# Redesigning a nanobody against UPF0738 protein BpOF4_01860

Target, UPF0738 protein BpOF4_01860: MKKLNVLEITKNSEGYAAACEHTFTQDEIKGIKAGERMLVDSDGLALIYIIEDDEQFYYVSFGQNTWPMLDEAYKTETPLILEFDSNHTLELVQLHAELDFLLENIEGNSNYGEELETAVCEVFKKTV

Starting nanobody, numbered sequentially along the chain: QVQLQESGGGLVQPGGSLRLSCAASGRTFGVKKSSWFRQAPGKEREFVAVAFVLNGSTFYADSVQGRFTVSRDDAKNTVYLQMNSLKPEDTAVYYCAIRIRIAIRRSYLYWGQGTQVTVSA

In silico complex, binder last:
């Protein structure tokens, strides 16, 4: 299972760009598509977006340091773009819908753990 | 299918007020949030305000905080933008956008056609 950590999210003319480290070749990148699904990593305090190719899934990990900018993209209905390098990007389609789903399910749900719920609510400003 | 129609734009003097309306028709259940955007001539479209359906919370761009108020009337499928203390830099075409959940894990953002607001002496 391959995990790609998002280093930072920055705002530009196309939207919000998520920079990540990866070892994909140019041909491998061409085969990658948005998986349109998010998960929670409670132990790592991270939100996961799934990308995929014909062979496997890859986990794009949004750690807590990226959440303020992720929240801004979410609140302002702005696309989030995964940048593999200056020439290769991927729009994370359905991210807003998946994030909306996760934020609703985390609030008041002990299955995710108190630490995750507290951290999510503090940044995304979800109050009960 | 959802259709959005903005109204309430017009010409107003600096310091004046306007109230924009955005009426939604068609498939209108499942709204998650309602937003306003604006686009001034020669500029990119920018976020103005959002209202969340679940808890009623709101969020505003810094440039309009304290002057604009977004609200919703769920019975009428309408979102409003009350704009007070208007300034020339508020001159723009204003768009409403509504995010509607169509399945448990799928939603789409729908856009109106826009209404012109002009703030001029």
């Amino acid at each position: 299972m391959k995990k790609l950590n998002v280093l930072e999210i920055t705002k530009n003319s196309e939207g919000y760009a998520a920079a990540c480290e990866h070892t994909f070749t140019q041909d491998e990148i061409k085969g990658i598509k948005a998986g349109e699904r998010m998960l929670v990593d409670s132990d790592g305090l991270a939100l996961i977006y799934i990308i995929e190719d014909d062979e496997q899934f890859y986990y794009v990990s949004f750690g807590q340091n990226t959440w303020p900018m992720l929240d801004e993209a979410y609140k302002t209905e702005t696309p989030l773009i995964l940048e593999f390098d200056s020439n290769h990007t991927l729009e994370l389609v359905q991210l807003h819908a998946e994030l909306d789903f996760l934020l609703e399910n985390i609030e008041g749900n002990s299955n995710y753990g108190e630490e995750l719920e507290t951290a999510v609510c503090e940044v995304f400003k979800k109050t009960v | 299918q959802v259709q959005l129609q903005e109204s309430g734009g017009g010409l107003v003097q600096p310091g004046g007020s306007l109230r924009l309306s955005c009426a939604a028709s068609g498939r209108t259940f499942g709204v998650k949030k309602s937003s306003w955007f604006r686009q001034a001539p020669g500029k990119e479209r920018e976020f103005v305000a959002v209202a969340f359906v679940l808890n009623g919370s709101t969020f505003y761009a810094d440039s309009v905080q304290g002057r604009f108020t977004v609200s919703r009337d769920d019975a009428k499928n309408t979102v409003y933008l009350q704009m007070n203390s208007l300034k020339p830099e508020d001159t723009a075409v204003y768009y409403c956008a509504i995010r509607i959940r169509i399945a448990i894990r799928r939603s789409y953002l729908y856009w109106g056609q826009g209404t012109q607001v002009t703030v001029s002496a």

All structures and effects on binding described here are computed predictions, not laboratory measurements.

## Trial 1

V50->E + R105->N scores far below the parent, here the starting nanobody, and yields no reliable pose. In the parent, V50 in CDR2 only grazes target K75. R105 in CDR3 forms a salt bridge with target E98, hydrogen-bonds to the M38 backbone and lies against F101 and R37, despite the latter's like charge. Short, neutral asparagine probably cannot replace all this, though E50 may also hurt.

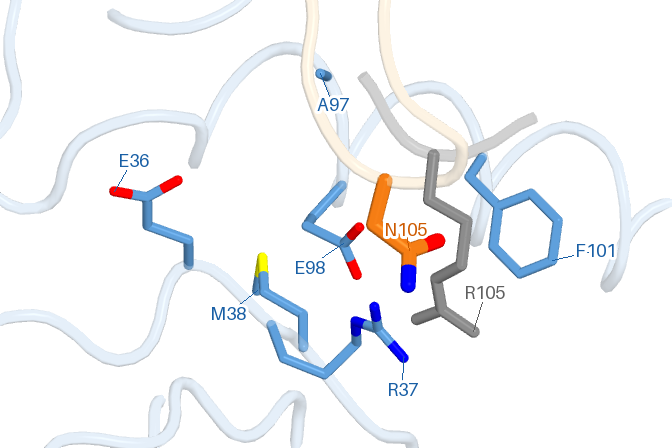
R105->N laid onto the parent's pose near target R37, M38, E98 and F101, with the old side chain gray, the new one orange and target residues blue. In every panel, a dashed line is a polar contact in that particular model; only those that persist from model to model count as bonds in the text.

## Trial 2

K32->R, in CDR1, is a better predicted binder and becomes the parent. Lysine forms a salt bridge with target E104, while arginine pairs with both E104 and D100. Its broad, charged tip seems well suited to acids one helical turn apart.

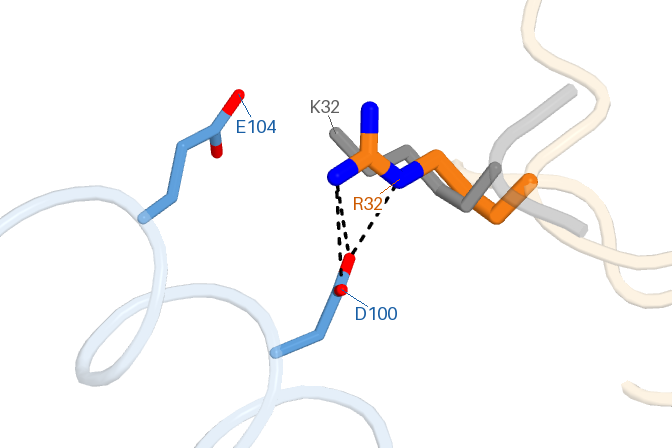
K32->R beside target D100 and E104.

## Trial 3

I104->N, in CDR3, ranks about level with the parent and is not kept. Both side chains rest against target F101, so this contact apparently does not require a hydrophobic residue.

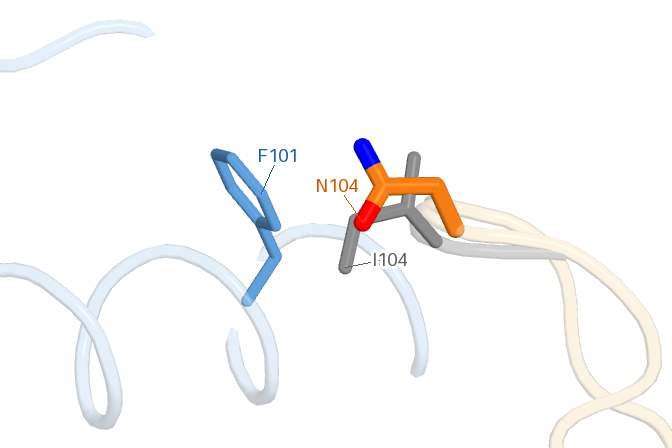
I104->N beside target F101.

## Trial 4

Predicted binding is weaker with R106->N + S107->H, both in CDR3. N106 hydrogen-bonds to target Q94 but lacks arginine's salt bridge with E36. H107 leans on target A97 and D100, and the backbone hydrogen bond from S107 to Q94 disappears. The new contacts seem not to repay these losses.

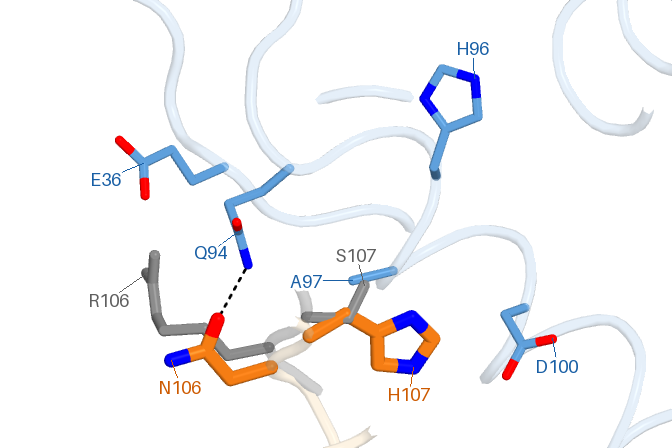
R106->N + S107->H near target E36, Q94, A97 and D100.

## Trial 5

S57->T + R106->T ranks lower than the parent. At CDR2 position 57, threonine merely brushes target K126, as serine does. T106 gives up both the E36 salt bridge and the contact with Q94, making it the likelier cause.

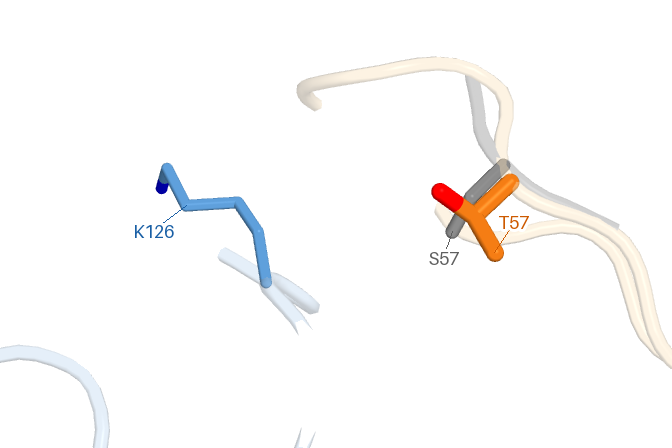
S57->T beside target K126.

## Trial 6

N55->D + S57->Y, both in CDR2, is expected to be a stronger binder and is carried forward. Where serine hardly reaches the target, Y57 hydrogen-bonds to K75 and lies against K75 and T127. D55 only skims target K126 and V128, much as asparagine skims V128, but its negative charge may suit this lysine-rich region. Either change could contribute.

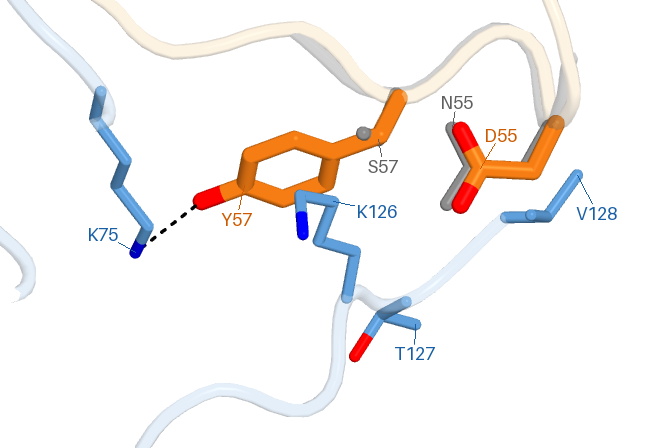
N55->D + S57->Y near target K75, K126, T127 and V128.

## Trial 7

V50->G + F52->T, in CDR2, scores below the parent. The F52 ring sits against target Y74 and K75, whereas threonine scarcely reaches K75, and G50 loses valine's faint contact. The hydrogen bond from binder S107 to target Q94 also goes. Removing so much nonpolar surface plausibly loosens the fit.

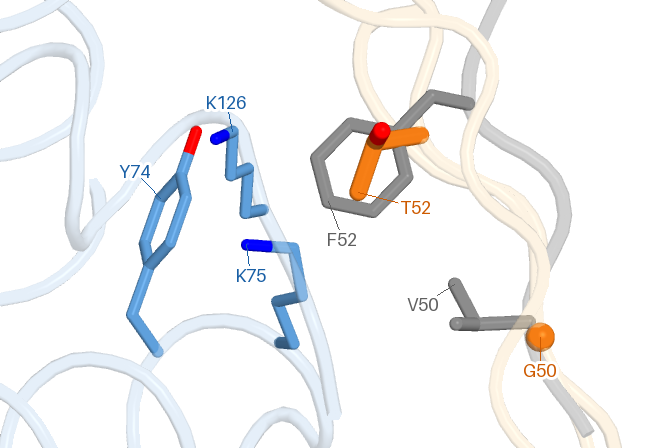
V50->G + F52->T near target Y74 and K75.

## Trial 8

K33->R + S34->G, in CDR1, ranks higher and becomes the parent. R33 keeps lysine's salt bridge with target E77 and adds one with D100, while giving up a hydrogen bond to the Y74 backbone. Neither residue at position 34 makes a lasting target contact.

Elsewhere, binder R32 lets go of D100, and binder R101 loses its bridges to D100 and E104. R33 may be better placed to serve D100, or glycine may let the loop adjust, but the contacts alone do not explain the gain.

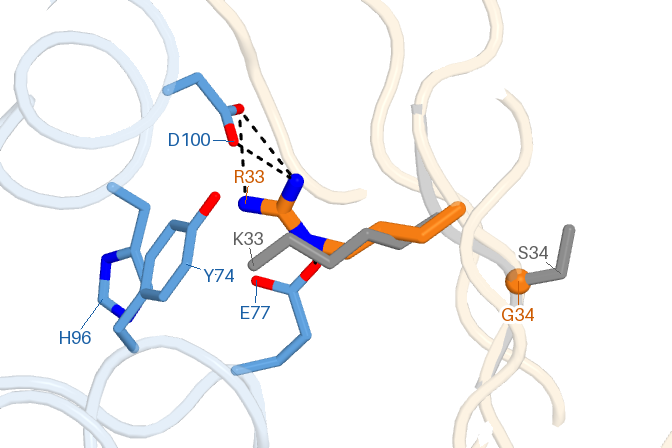
K33->R + S34->G near target Y74, E77, H96 and D100.

## Trial 9

Y108->V + L109->G, in CDR3, is a much poorer predicted binder, with no dependable pose. In the parent, Y108 lightly touches target Q94 and L109 rests against E77. Shrinking both may remove support for the loop as well as those contacts.

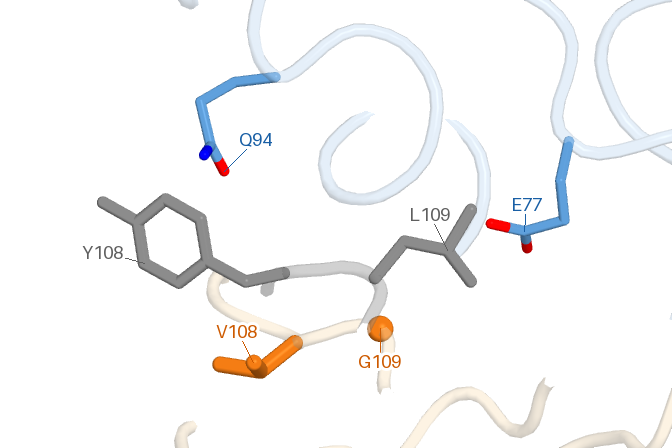
Y108->V + L109->G near target E77 and Q94.

## Trial 10

With F52->Y + Y57->S, predicted binding is far weaker. In this parent, both CDR2 rings lie against target K75 and K125, and F52 also meets Y74. Y52 retains only K75, and S57 has no lasting contact. Serine is tolerated at 57 in earlier parents, so the extra hydroxyl at 52 may share the blame.

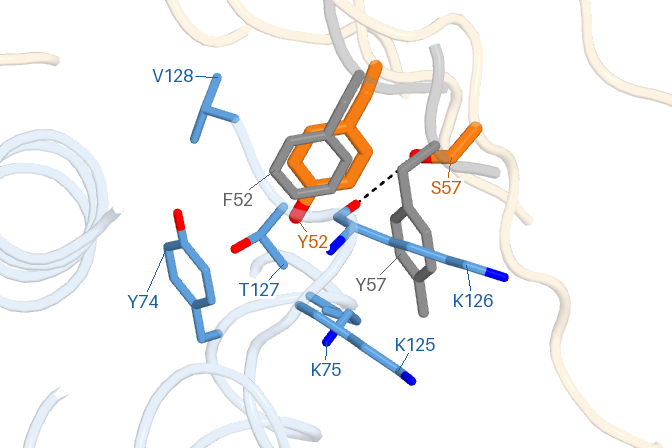
F52->Y + Y57->S near target Y74, K75 and K125.

## Trial 11

S35->E + R105->Y ranks far lower, and no convincing pose emerges. S35 in CDR1 sits just within reach of target E77, so a glutamate there may be repelled. Tyrosine at 105 offers bulk but cannot form arginine's salt bridge with target E98. The two effects cannot be separated.

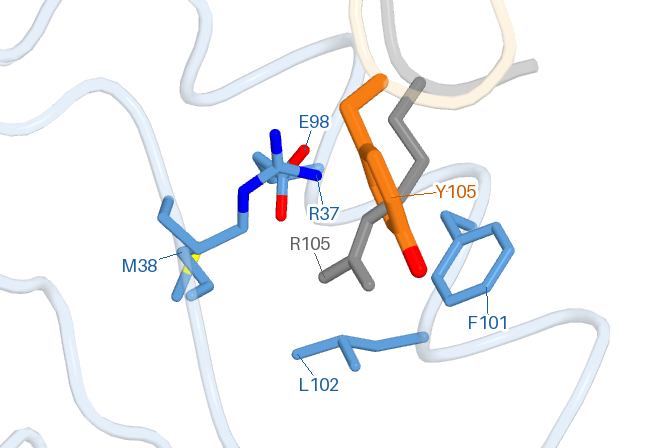
R105->Y laid onto the parent's pose near target R37, M38, E98 and F101.

## Trial 12

F52->S + S107->D scores well below the parent, leaving the pose uncertain. Serine removes the ring that covers target Y74, K75 and K125. Position 107, whose backbone bonds to target Q94 in the parent, gains a negative charge that may be unwelcome near the target's acidic helix.

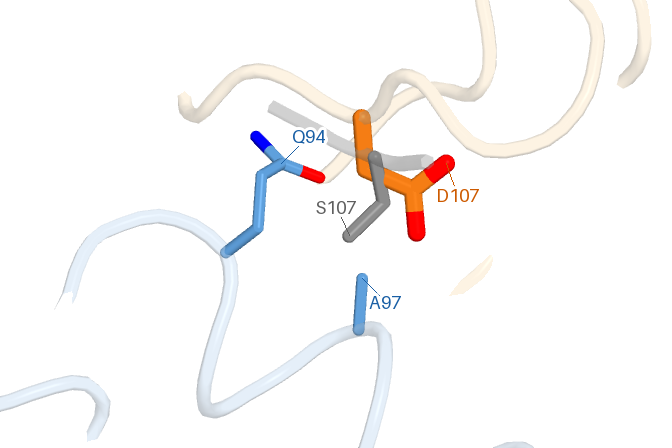
S107->D near target Q94 and A97.

## Trial 13

F52->Y + Y108->P is expected to be a much weaker binder and has no trustworthy pose. The added hydroxyl may fit poorly among target Y74, K75 and K125. Y108 only grazes Q94, but proline restricts the backbone and could distort CDR3 next to the hydrogen bond made by S107.

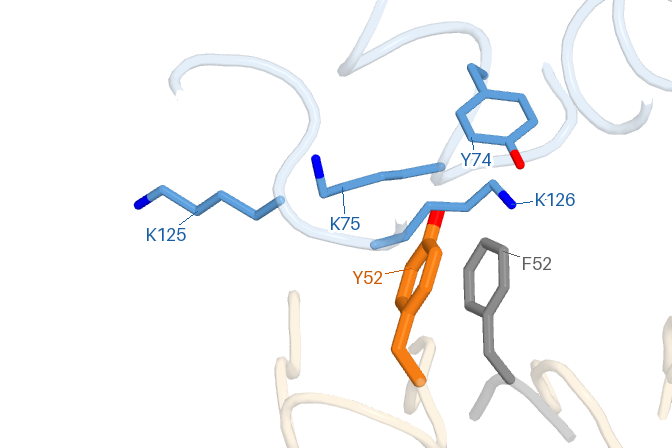
F52->Y near target Y74, K75 and K125.

## Trial 14

F59->W, in CDR2, is a poorer predicted binder. Phenylalanine contacts target K75 and T76 at the end of a helix, while tryptophan keeps only T76. The larger ring apparently fits this spot less well.

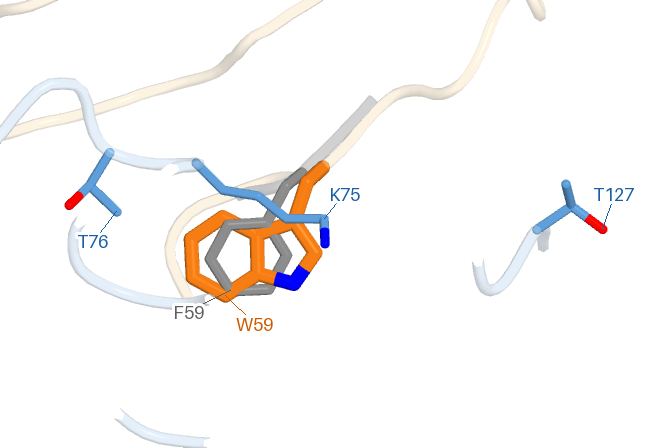
F59->W beside target K75 and T76.

## Trial 15

R99->D, in CDR3, ranks far below the parent, without a credible pose. R99 lies against target H96 and E77 and forms a salt bridge with the latter. Aspartate shortens the side chain and reverses its charge, probably turning attraction into repulsion.

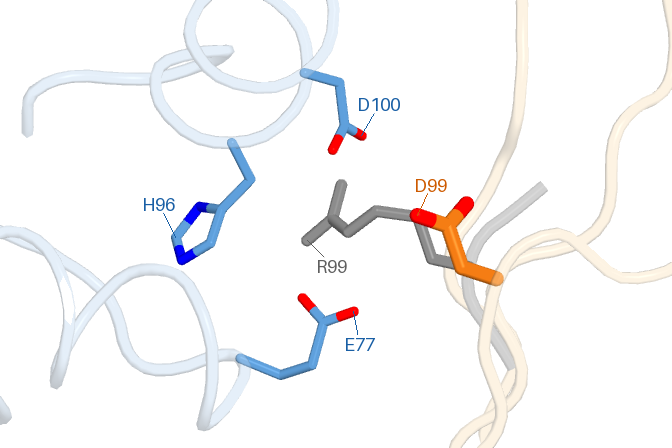
R99->D laid onto the parent's pose near target E77, H96 and D100.

## Trial 16

R32->F makes predicted binding much weaker. Phenylalanine rests on target D100 but loses the salt bridge with E104. Binder R101 picks up E104, yet this does not rescue the design, which suggests that position 32 itself needs a positive charge.

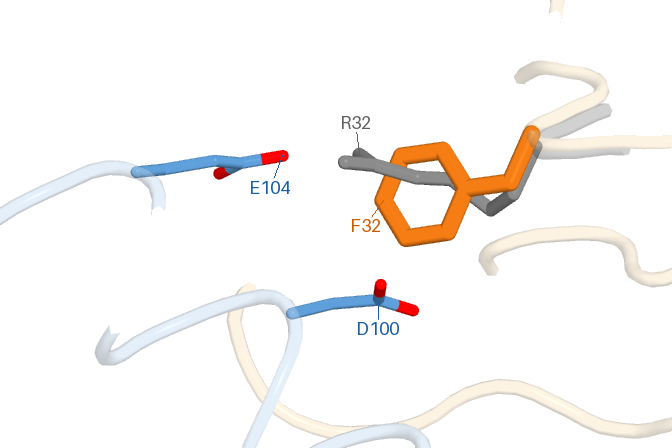
R32->F beside target D100 and E104.

## What the predictions favor

The best design comes from trial 8 and carries K32->R + K33->R + S34->G + N55->D + S57->Y. It ranks far higher than the starting nanobody, and its interface is modelled with confidence.

Final sequence: QVQLQESGGGLVQPGGSLRLSCAASGRTFGVRRGSWFRQAPGKEREFVAVAFVLDGYTFYADSVQGRFTVSRDDAKNTVYLQMNSLKPEDTAVYYCAIRIRIAIRRSYLYWGQGTQVTVSA

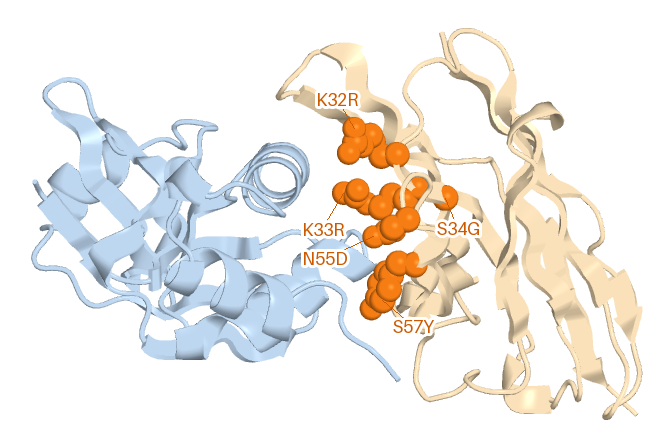
The final complex, with the target pale blue, the nanobody pale orange and side chains that differ from the start as orange spheres.

The predictions favor arginines facing the target's acids: binder R32 with E104, R33 with E77 and D100, R99 with E77, R105 with E98, and R106 with E36. Single changes support this at 32 and 99, while the evidence at the other positions comes from paired changes.

Around target Y74, K75, T76 and K125, they favor aromatic rings in CDR2: phenylalanine at 52 and 59, and tyrosine at 57. Binder D55 complements these with a salt bridge to K125 in the final model. Framework F47 and F37, left untested, contact target T76 and E77.

In CDR3, the predictions favor keeping S107 near target Q94, Y108 beside it and L109 against E77, whereas position 104 accepts isoleucine or asparagine. They disfavor removing the arginines' charges and enlarging the ring at 59. Judging from paired changes only, they also argue against replacing F52 or placing acids near the target's acidic surface.